The target is the GrpB protein from Bacillales.

Target sequence: MNILRKGEVCSYNEKWALLFTEEAEKLNLILRNEIVCIYHIGSTSFPGLKAKPIIDIMAVVKVINIVDKYNIKMQEIGYEPKGENGIFGRRYFQKGGDHRTHHVHINQIGSYEIKRHLAFRDYLRL

Starting minibinder sequence: MTIKEMAELAAKVKKAGSPDEHYRLSAKFLKNAHKILKNGTPEEQKQMAELLAEYTDIAMEFAAQ

All structures and changes in binding described here are computed predictions, and none has been confirmed by measurement.

The first variant makes two swaps in the starting binder, H34Q and M60F. H34, on helix 2, hydrogen-bonds to target T21 and rests against E22 and E25. M60, on helix 3, lies among target Y39, I41, M58, H117, L118 and R121. Now, when it comes to this pair, predicted binding gets far worse. The variant cannot be placed reliably on the target, so its contacts are unknown. A rigid phenyl ring may fit poorly where flexible methionine sat, but either swap could be responsible. The starting design remains the baseline, the best design so far.

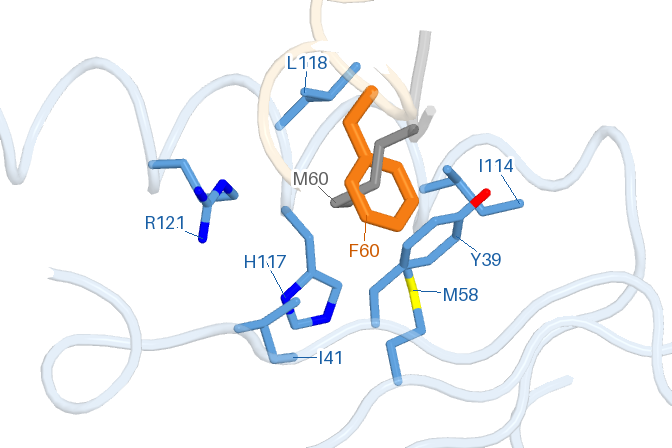
M60F laid onto the earlier pose near target Y39, I41, L118 and R121, with the old side chain gray, the new one orange and target residues blue. Dashes in these pictures mark polar contacts in a single prediction; a bond that most other predictions lack is treated as absent in the text.

R24E reverses a charge on binder helix 2, where the arginine has no lasting contact with the target. In the presence of R24E, modelled binding appears enhanced. The glutamate finds no regular partner either, although binder H22 gains a hydrogen bond to target Y39. Longer-range electrostatics could be involved, but the contacts at position 24 do not explain the gain. R24E enters the baseline.

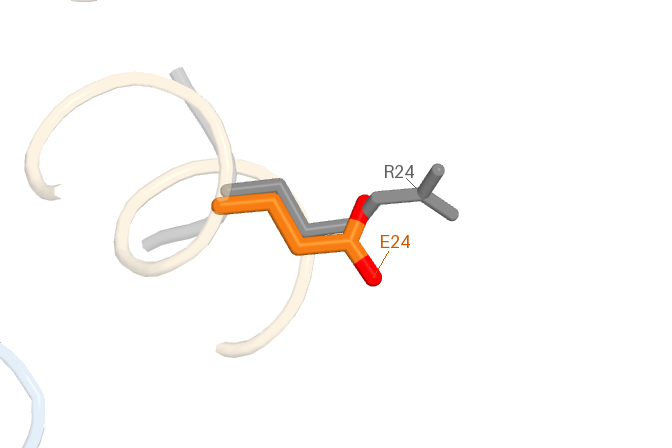
R24E on the binder, with no target residue near enough to be drawn.

A49V and A59V enlarge two alanines on helix 3. A49 only grazes target Y12, A17 and P47, while A59 lies against target Y39 and hydrogen-bonds to it through the binder backbone. It seems from the prediction that these swaps, when placed in the baseline, are favorable to binding. V49 settles against target P47, and V59 touches target C37 and Y39 without the backbone bond. Elsewhere, binder Y55 gains a hydrogen bond to the backbone of target I38, while binder H22 loses its bond to Y39. The added nonpolar surface plausibly fills space at the interface, though neither valine can be credited alone. Both are carried forward.

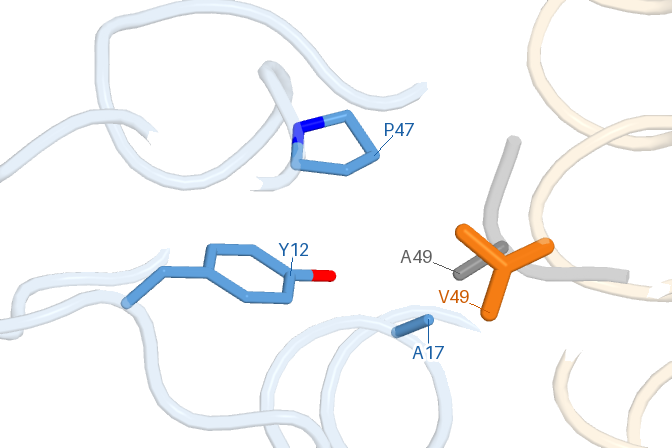
A49V beside target Y12, A17 and P47.

The next variant combines T56N with V59A, which restores the original alanine. On helix 3, T56 touches target Y39 and R121, and V59 touches target C37 and Y39. Predicted binding to the target, given these swaps, rises. N56 keeps Y39, leaves R121 and reaches target H40, hydrogen-bonding to its backbone. A59 has the same partners as the valine did. The likely gain is the asparagine amide, which extends farther than a threonine hydroxyl and suits an exposed backbone group. The baseline now carries R24E, A49V and T56N.

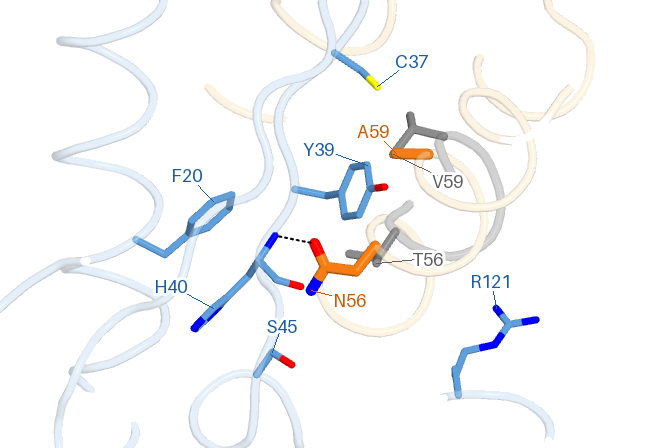
T56N and V59A with target C37, Y39, H40 and R121.

A33D and Y55Q alter helices 2 and 3 together. A33 just brushes target T21, while Y55 hydrogen-bonds to the backbone of target I38 and leans on Y39. In the model, this pair likely makes a far looser binder than the baseline, and it is set aside. No dependable bound arrangement emerges. Placing a carboxylate close to the target surface could be costly, as could giving up the tyrosine ring, and this variant cannot separate the two.

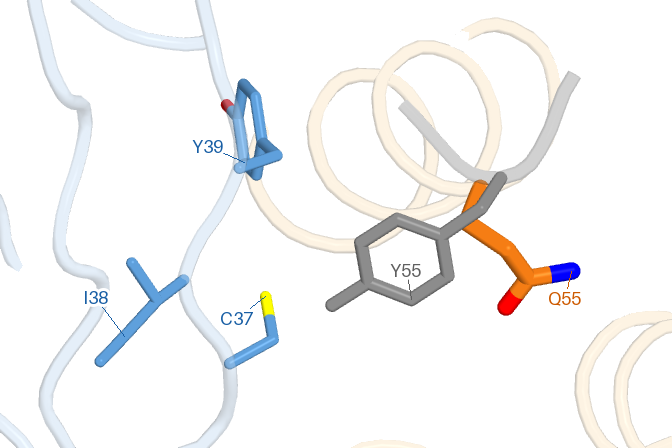
Y55Q laid onto the earlier pose, beside target C37, I38 and Y39.

D20S and A33Y both fall on helix 2. D20 forms a salt bridge with target K62, and A33 sits at the fringe of target T21. When it comes to these swaps, computed binding gets much worse, so the baseline stands. The model again cannot settle on a placement. Serine lacks the charge for a salt bridge, and tyrosine needs far more room than alanine, so either might account for the loss.

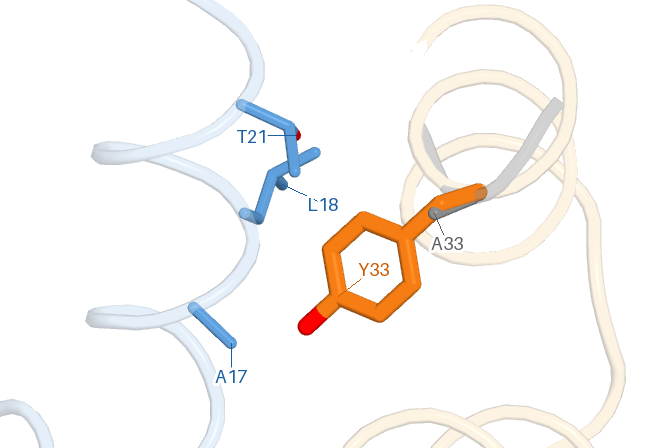
A33Y superimposed on the earlier pose, near target A17, L18 and T21.

H22M replaces a helix 2 histidine that rests on target V36 and C37. With H22M present, predicted binding appears essentially unaffected. Methionine covers the same residues. Its neighbor, binder Y23, trades a hydrogen bond to target N28 for a bond between its own backbone and that of target V36. This patch seems to accept either side chain as a cover, with no particular need for the imidazole. The baseline keeps histidine.

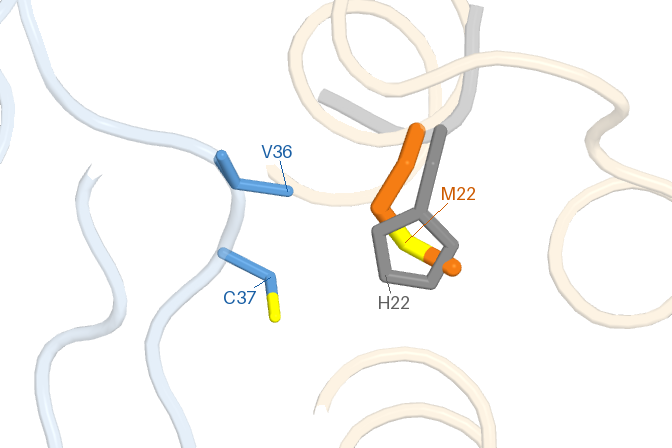
H22M against target V36 and C37.

A33K changes only the helix 2 alanine that lightly meets target T21. It seems that A33K, placed in the baseline, is strongly unfavorable to predicted binding, and it is not kept. Lysine makes fuller contact with T21, but binder L30 comes off target I38, binder Y55 off target Y39, and binder E61 no longer lies against target R121. A reasonable inference is that the long side chain acts as a wedge, gaining a local contact while disturbing the fit farther away.

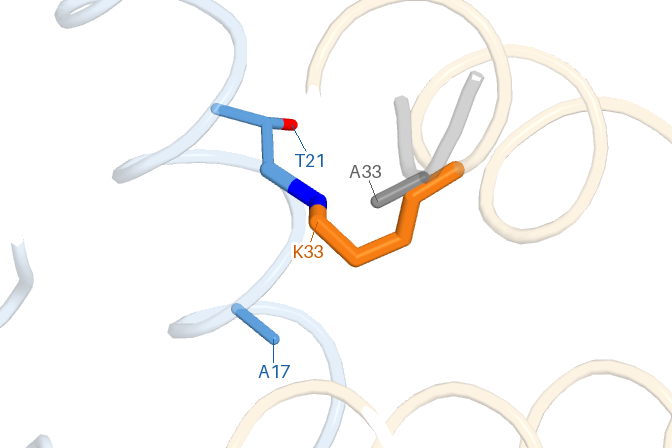
A33K next to target A17 and T21.

A63L sits near the end of helix 3. The alanine touches target V60 and I114, and its backbone hydrogen-bonds to the backbone of target G110. Given A63L, computed binding drops. Leucine keeps V60 and reaches target C37 and Y39, but gives up I114 and the G110 bond. The larger side chain probably shifts the helix end away from the target loop that alanine lets it approach. Alanine stays.

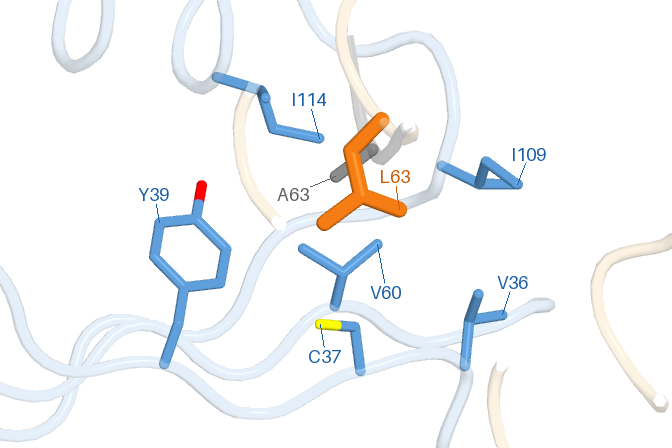
A63L among target C37, Y39, V60 and I114.

A33Q puts an uncharged amide in place of the alanine that skims target T21. This swap is predicted to make the binder much looser than the baseline, which stays as it is. Glutamine presses on T21, while binder L30 loses target F20 and I38, and binder Y55 loses target Y39. The pattern resembles that of lysine. Since a neutral and a charged residue do similar damage, size is the likelier problem, a reading that also fits the paired variants containing aspartate and tyrosine.

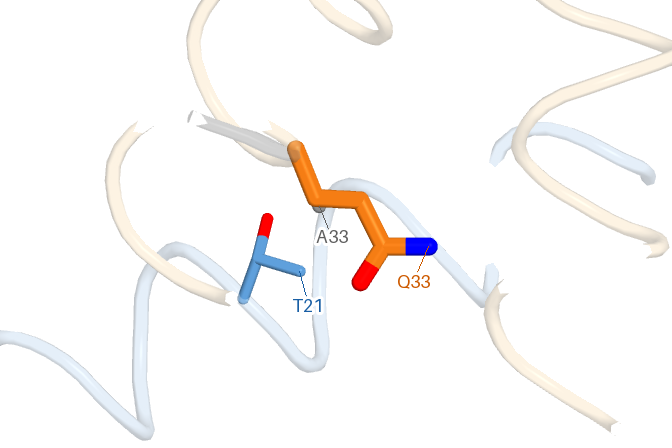
A33Q facing target T21.

L37I and Y55R come as a pair. L37, on helix 2, lies against target A17 and L18, and Y55 engages target Y39 and the backbone of I38. Now, with these two swaps, modelled binding gets far worse, and neither is retained. I37 keeps the partners of leucine. R55 still bonds to the I38 backbone but no longer rests on Y39, and binder L30 loses its contact with I38. The hydrogen bond alone may be a poor substitute for an aromatic ring, although the branching of isoleucine could also contribute.

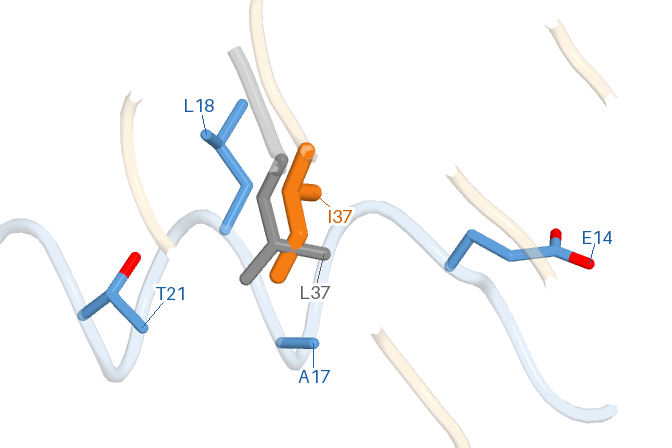
L37I with target E14, A17, L18 and T21.

Consider H34N together with D57W. H34 spans target T21, E22 and E25, while D57, on helix 3, forms salt bridges with target R121 and R125. In their presence, predicted binding appears greatly diminished. The shorter N34 keeps the hydrogen bond to T21 but reaches neither glutamate. W57 lies across target R121, D122 and R125 and bonds to R121 through its backbone, yet it cannot pair with the arginines' charges. Lost charge pairing and reduced reach are both plausible causes. The baseline is unchanged.

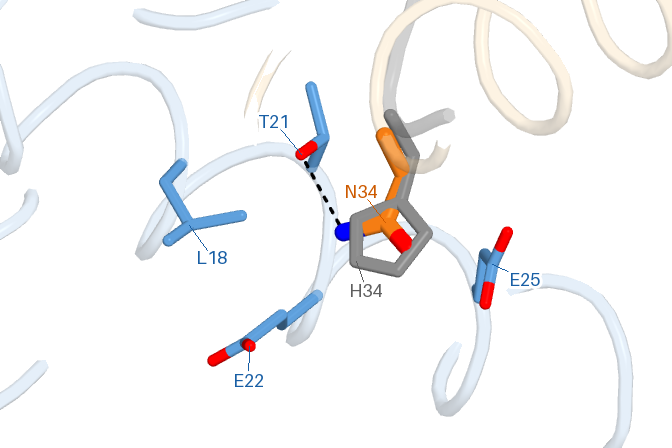
H34N near target L18, T21, E22 and E25.

L30A and M60V shorten two nonpolar side chains of the binder. L30, on helix 2, sits against target F20 and I38, and M60 against target Y39, L118 and R121. These swaps, when placed in the baseline, seem highly unfavorable to computed binding and are dropped. The predicted complex is too uncertain to read contacts from. Trimming both residues probably leaves hydrophobic surface unfilled, though the share of each is unknown.

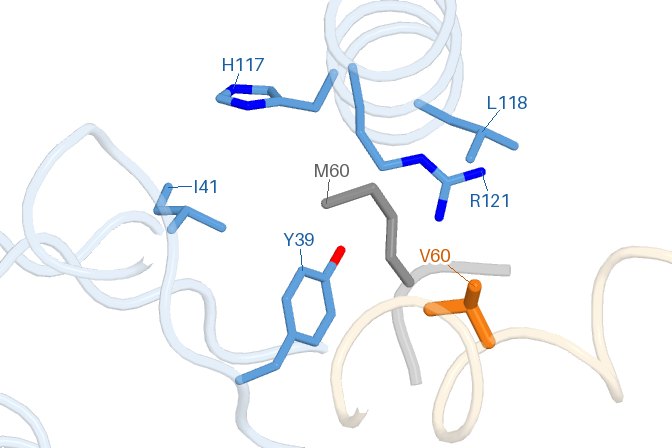
M60V laid onto the earlier pose, among target Y39, I41, H117, L118 and R121.

M60I and A63V put β-branched residues, which fork close to the backbone, into helix 3. M60 touches target Y39, L118 and R121, and A63 meets target V60, I114 and the G110 backbone. Binding, given this pair, is expected to drop. I60 no longer reaches R121. V63 adds target C37, Y39 and I109 but loses the G110 hydrogen bond, as leucine did. Reach at position 60 and close approach at position 63 may matter more than the added contacts. Neither swap is kept.

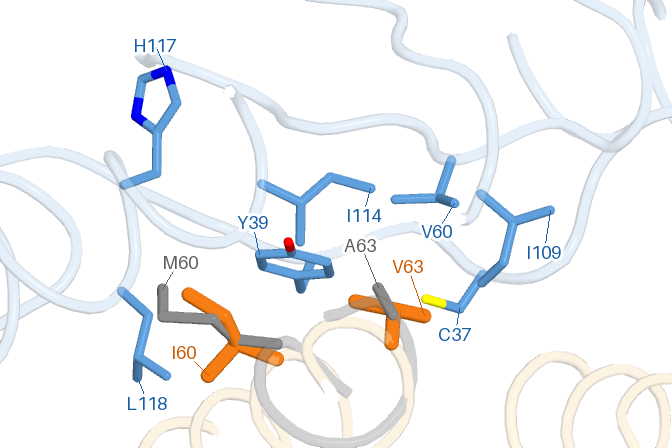
M60I and A63V with target C37, Y39, V60, I109, I114 and L118.

L37A and Y55H change the binder leucine that covers target A17 and L18 and the tyrosine that holds target I38 and Y39. By prediction, they likely make a looser binder than the baseline, which is retained. A37 touches only L18. H55 makes just a glancing contact with I38, with neither the hydrogen bond nor the contact with Y39. Histidine is aromatic but presumably too short to do the work of tyrosine, and the smaller residue at 37 may add to the loss.

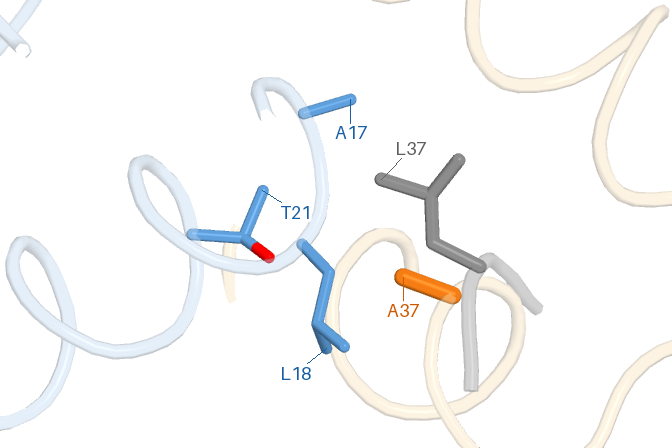
L37A beside target A17, L18 and T21.

N56T returns binder position 56 to its starting residue. The asparagine touches target Y39 and H40 and hydrogen-bonds to the H40 backbone. When it comes to N56T, predicted binding gets far worse. Threonine goes back to target Y39 and R121 and leaves H40, while neighboring binder Y55 loses its hold on target I38 and Y39. Because this swap is made alone, it shows that position 56 matters in its own right. Asparagine stays, and probably serves both by bonding to the backbone and by helping to seat Y55.

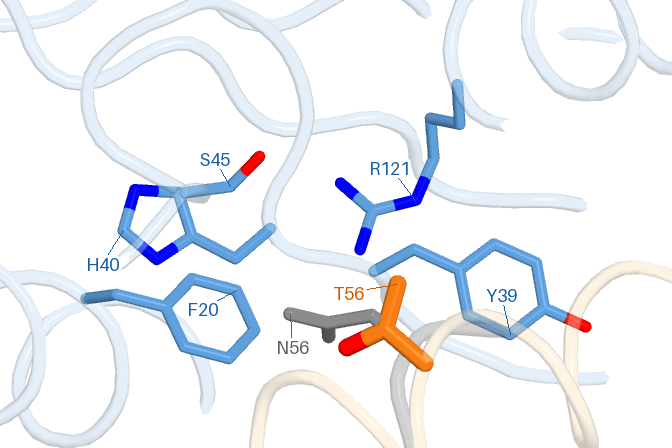
N56T among target F20, Y39, H40, S45 and R121.

K31A removes a helix 2 lysine that has only faint contact with target E25. In the presence of K31A, computed binding appears about the same, and the swap is not adopted. Alanine is similarly marginal to E25. Nearby opposite charges need not contribute much, and this pair is probably too loosely associated to matter.

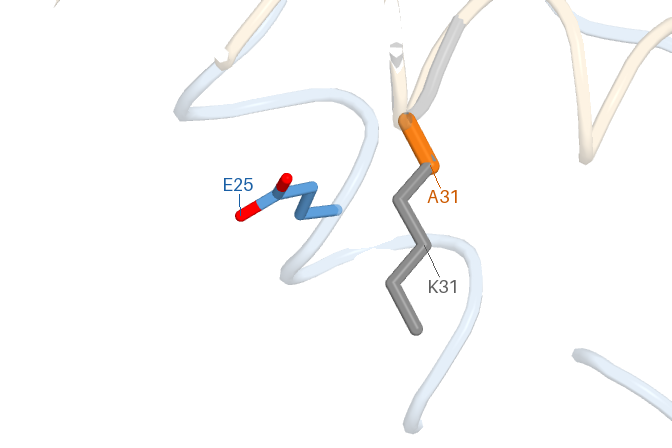
K31A near target E25.

K31R and L37V are both conservative swaps on helix 2. K31 grazes target E25, and L37 rests on target A17 and L18. It seems that the pair is largely inconsequential for modelled binding, so the baseline holds. R31 remains peripheral, and V37 keeps both A17 and L18. Binder K38 picks up target L18, while binder L52 moves from target A17 and F20 to T21. Position 37 apparently tolerates a somewhat smaller nonpolar residue, perhaps because its neighbors adjust.

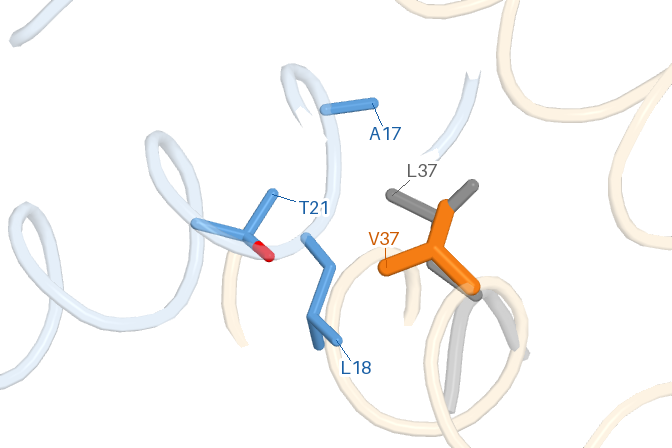
L37V with target A17, L18 and T21.

F62M replaces a phenylalanine near the end of helix 3 that lies on target V36 and I109. The swap likely leaves the binder neither tighter nor looser in the prediction, and it is not carried forward. Methionine makes no persistent contact with the target. Binder L30 also loses target I38, while binder L52 and A63 gain target T21 and Y39, respectively. The ring's contacts may be dispensable, or the gains may offset the losses. Evidently, losing the L30 contact with I38 does not by itself signal a poorer design.

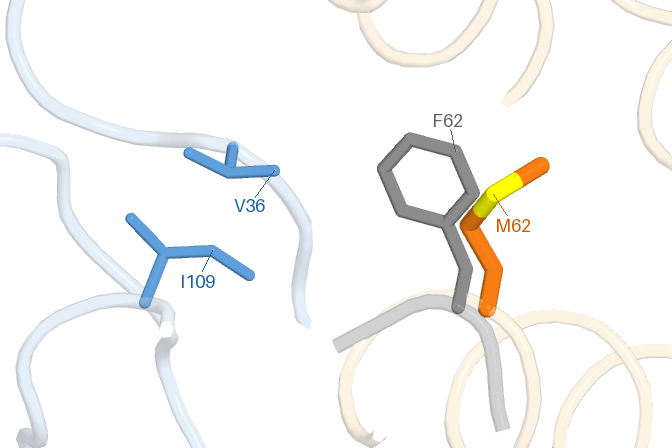
F62M beside target V36 and I109.

The best design overall carries R24E, A49V and T56N. It is predicted to bind far better than the starting design, and its interface is modelled with confidence.

Final sequence: MTIKEMAELAAKVKKAGSPDEHYELSAKFLKNAHKILKNGTPEEQKQMVELLAEYNDIAMEFAAQ

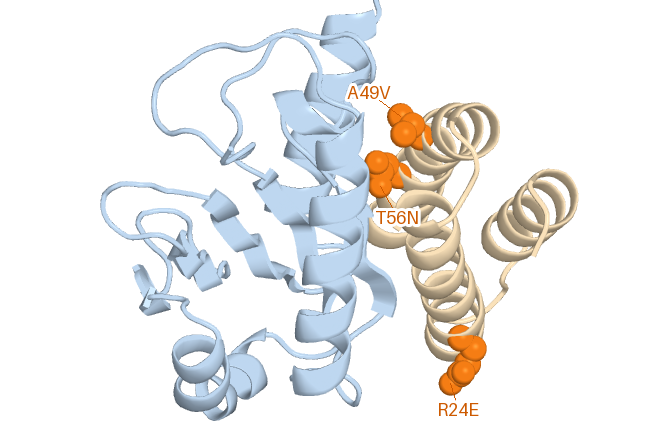
The whole final complex, with the target pale blue, the binder pale orange and the side chains from R24E, A49V and T56N as orange spheres.

The predictions favor a binder that lays helices 2 and 3 closely over the target strand from V36 to H40 and its flanking helices. The clearest preference is for asparagine over threonine at binder position 56, bonding to the backbone of target H40. Beside it, tyrosine at 55 supplies a bond to the target I38 backbone and a ring against Y39. Around these, the favored binder has leucine at 30 for target F20 and I38, flexible methionine at 60 for target Y39, L118 and R121, and histidine at 34 for target T21. Aspartates at 20 and 57 pair with target K62 and with R121 and R125, respectively. The evidence for positions 20, 30, 34, 55, 57 and 60 comes only from paired swaps, so their individual weights are uncertain.

Toward the edges, the predictions favor glutamate over arginine at binder position 24, for unclear reasons, and are consistent with valine at 49 against target P47 and leucine or valine at 37. Binder positions 22, 31 and 62 tolerate the swaps tried. The things to avoid are larger side chains at 63 and especially at 33, where alanine seems to permit a close fit, and probably also shortening the central hydrophobic residues, replacing the tyrosine at 55 or removing the salt bridges.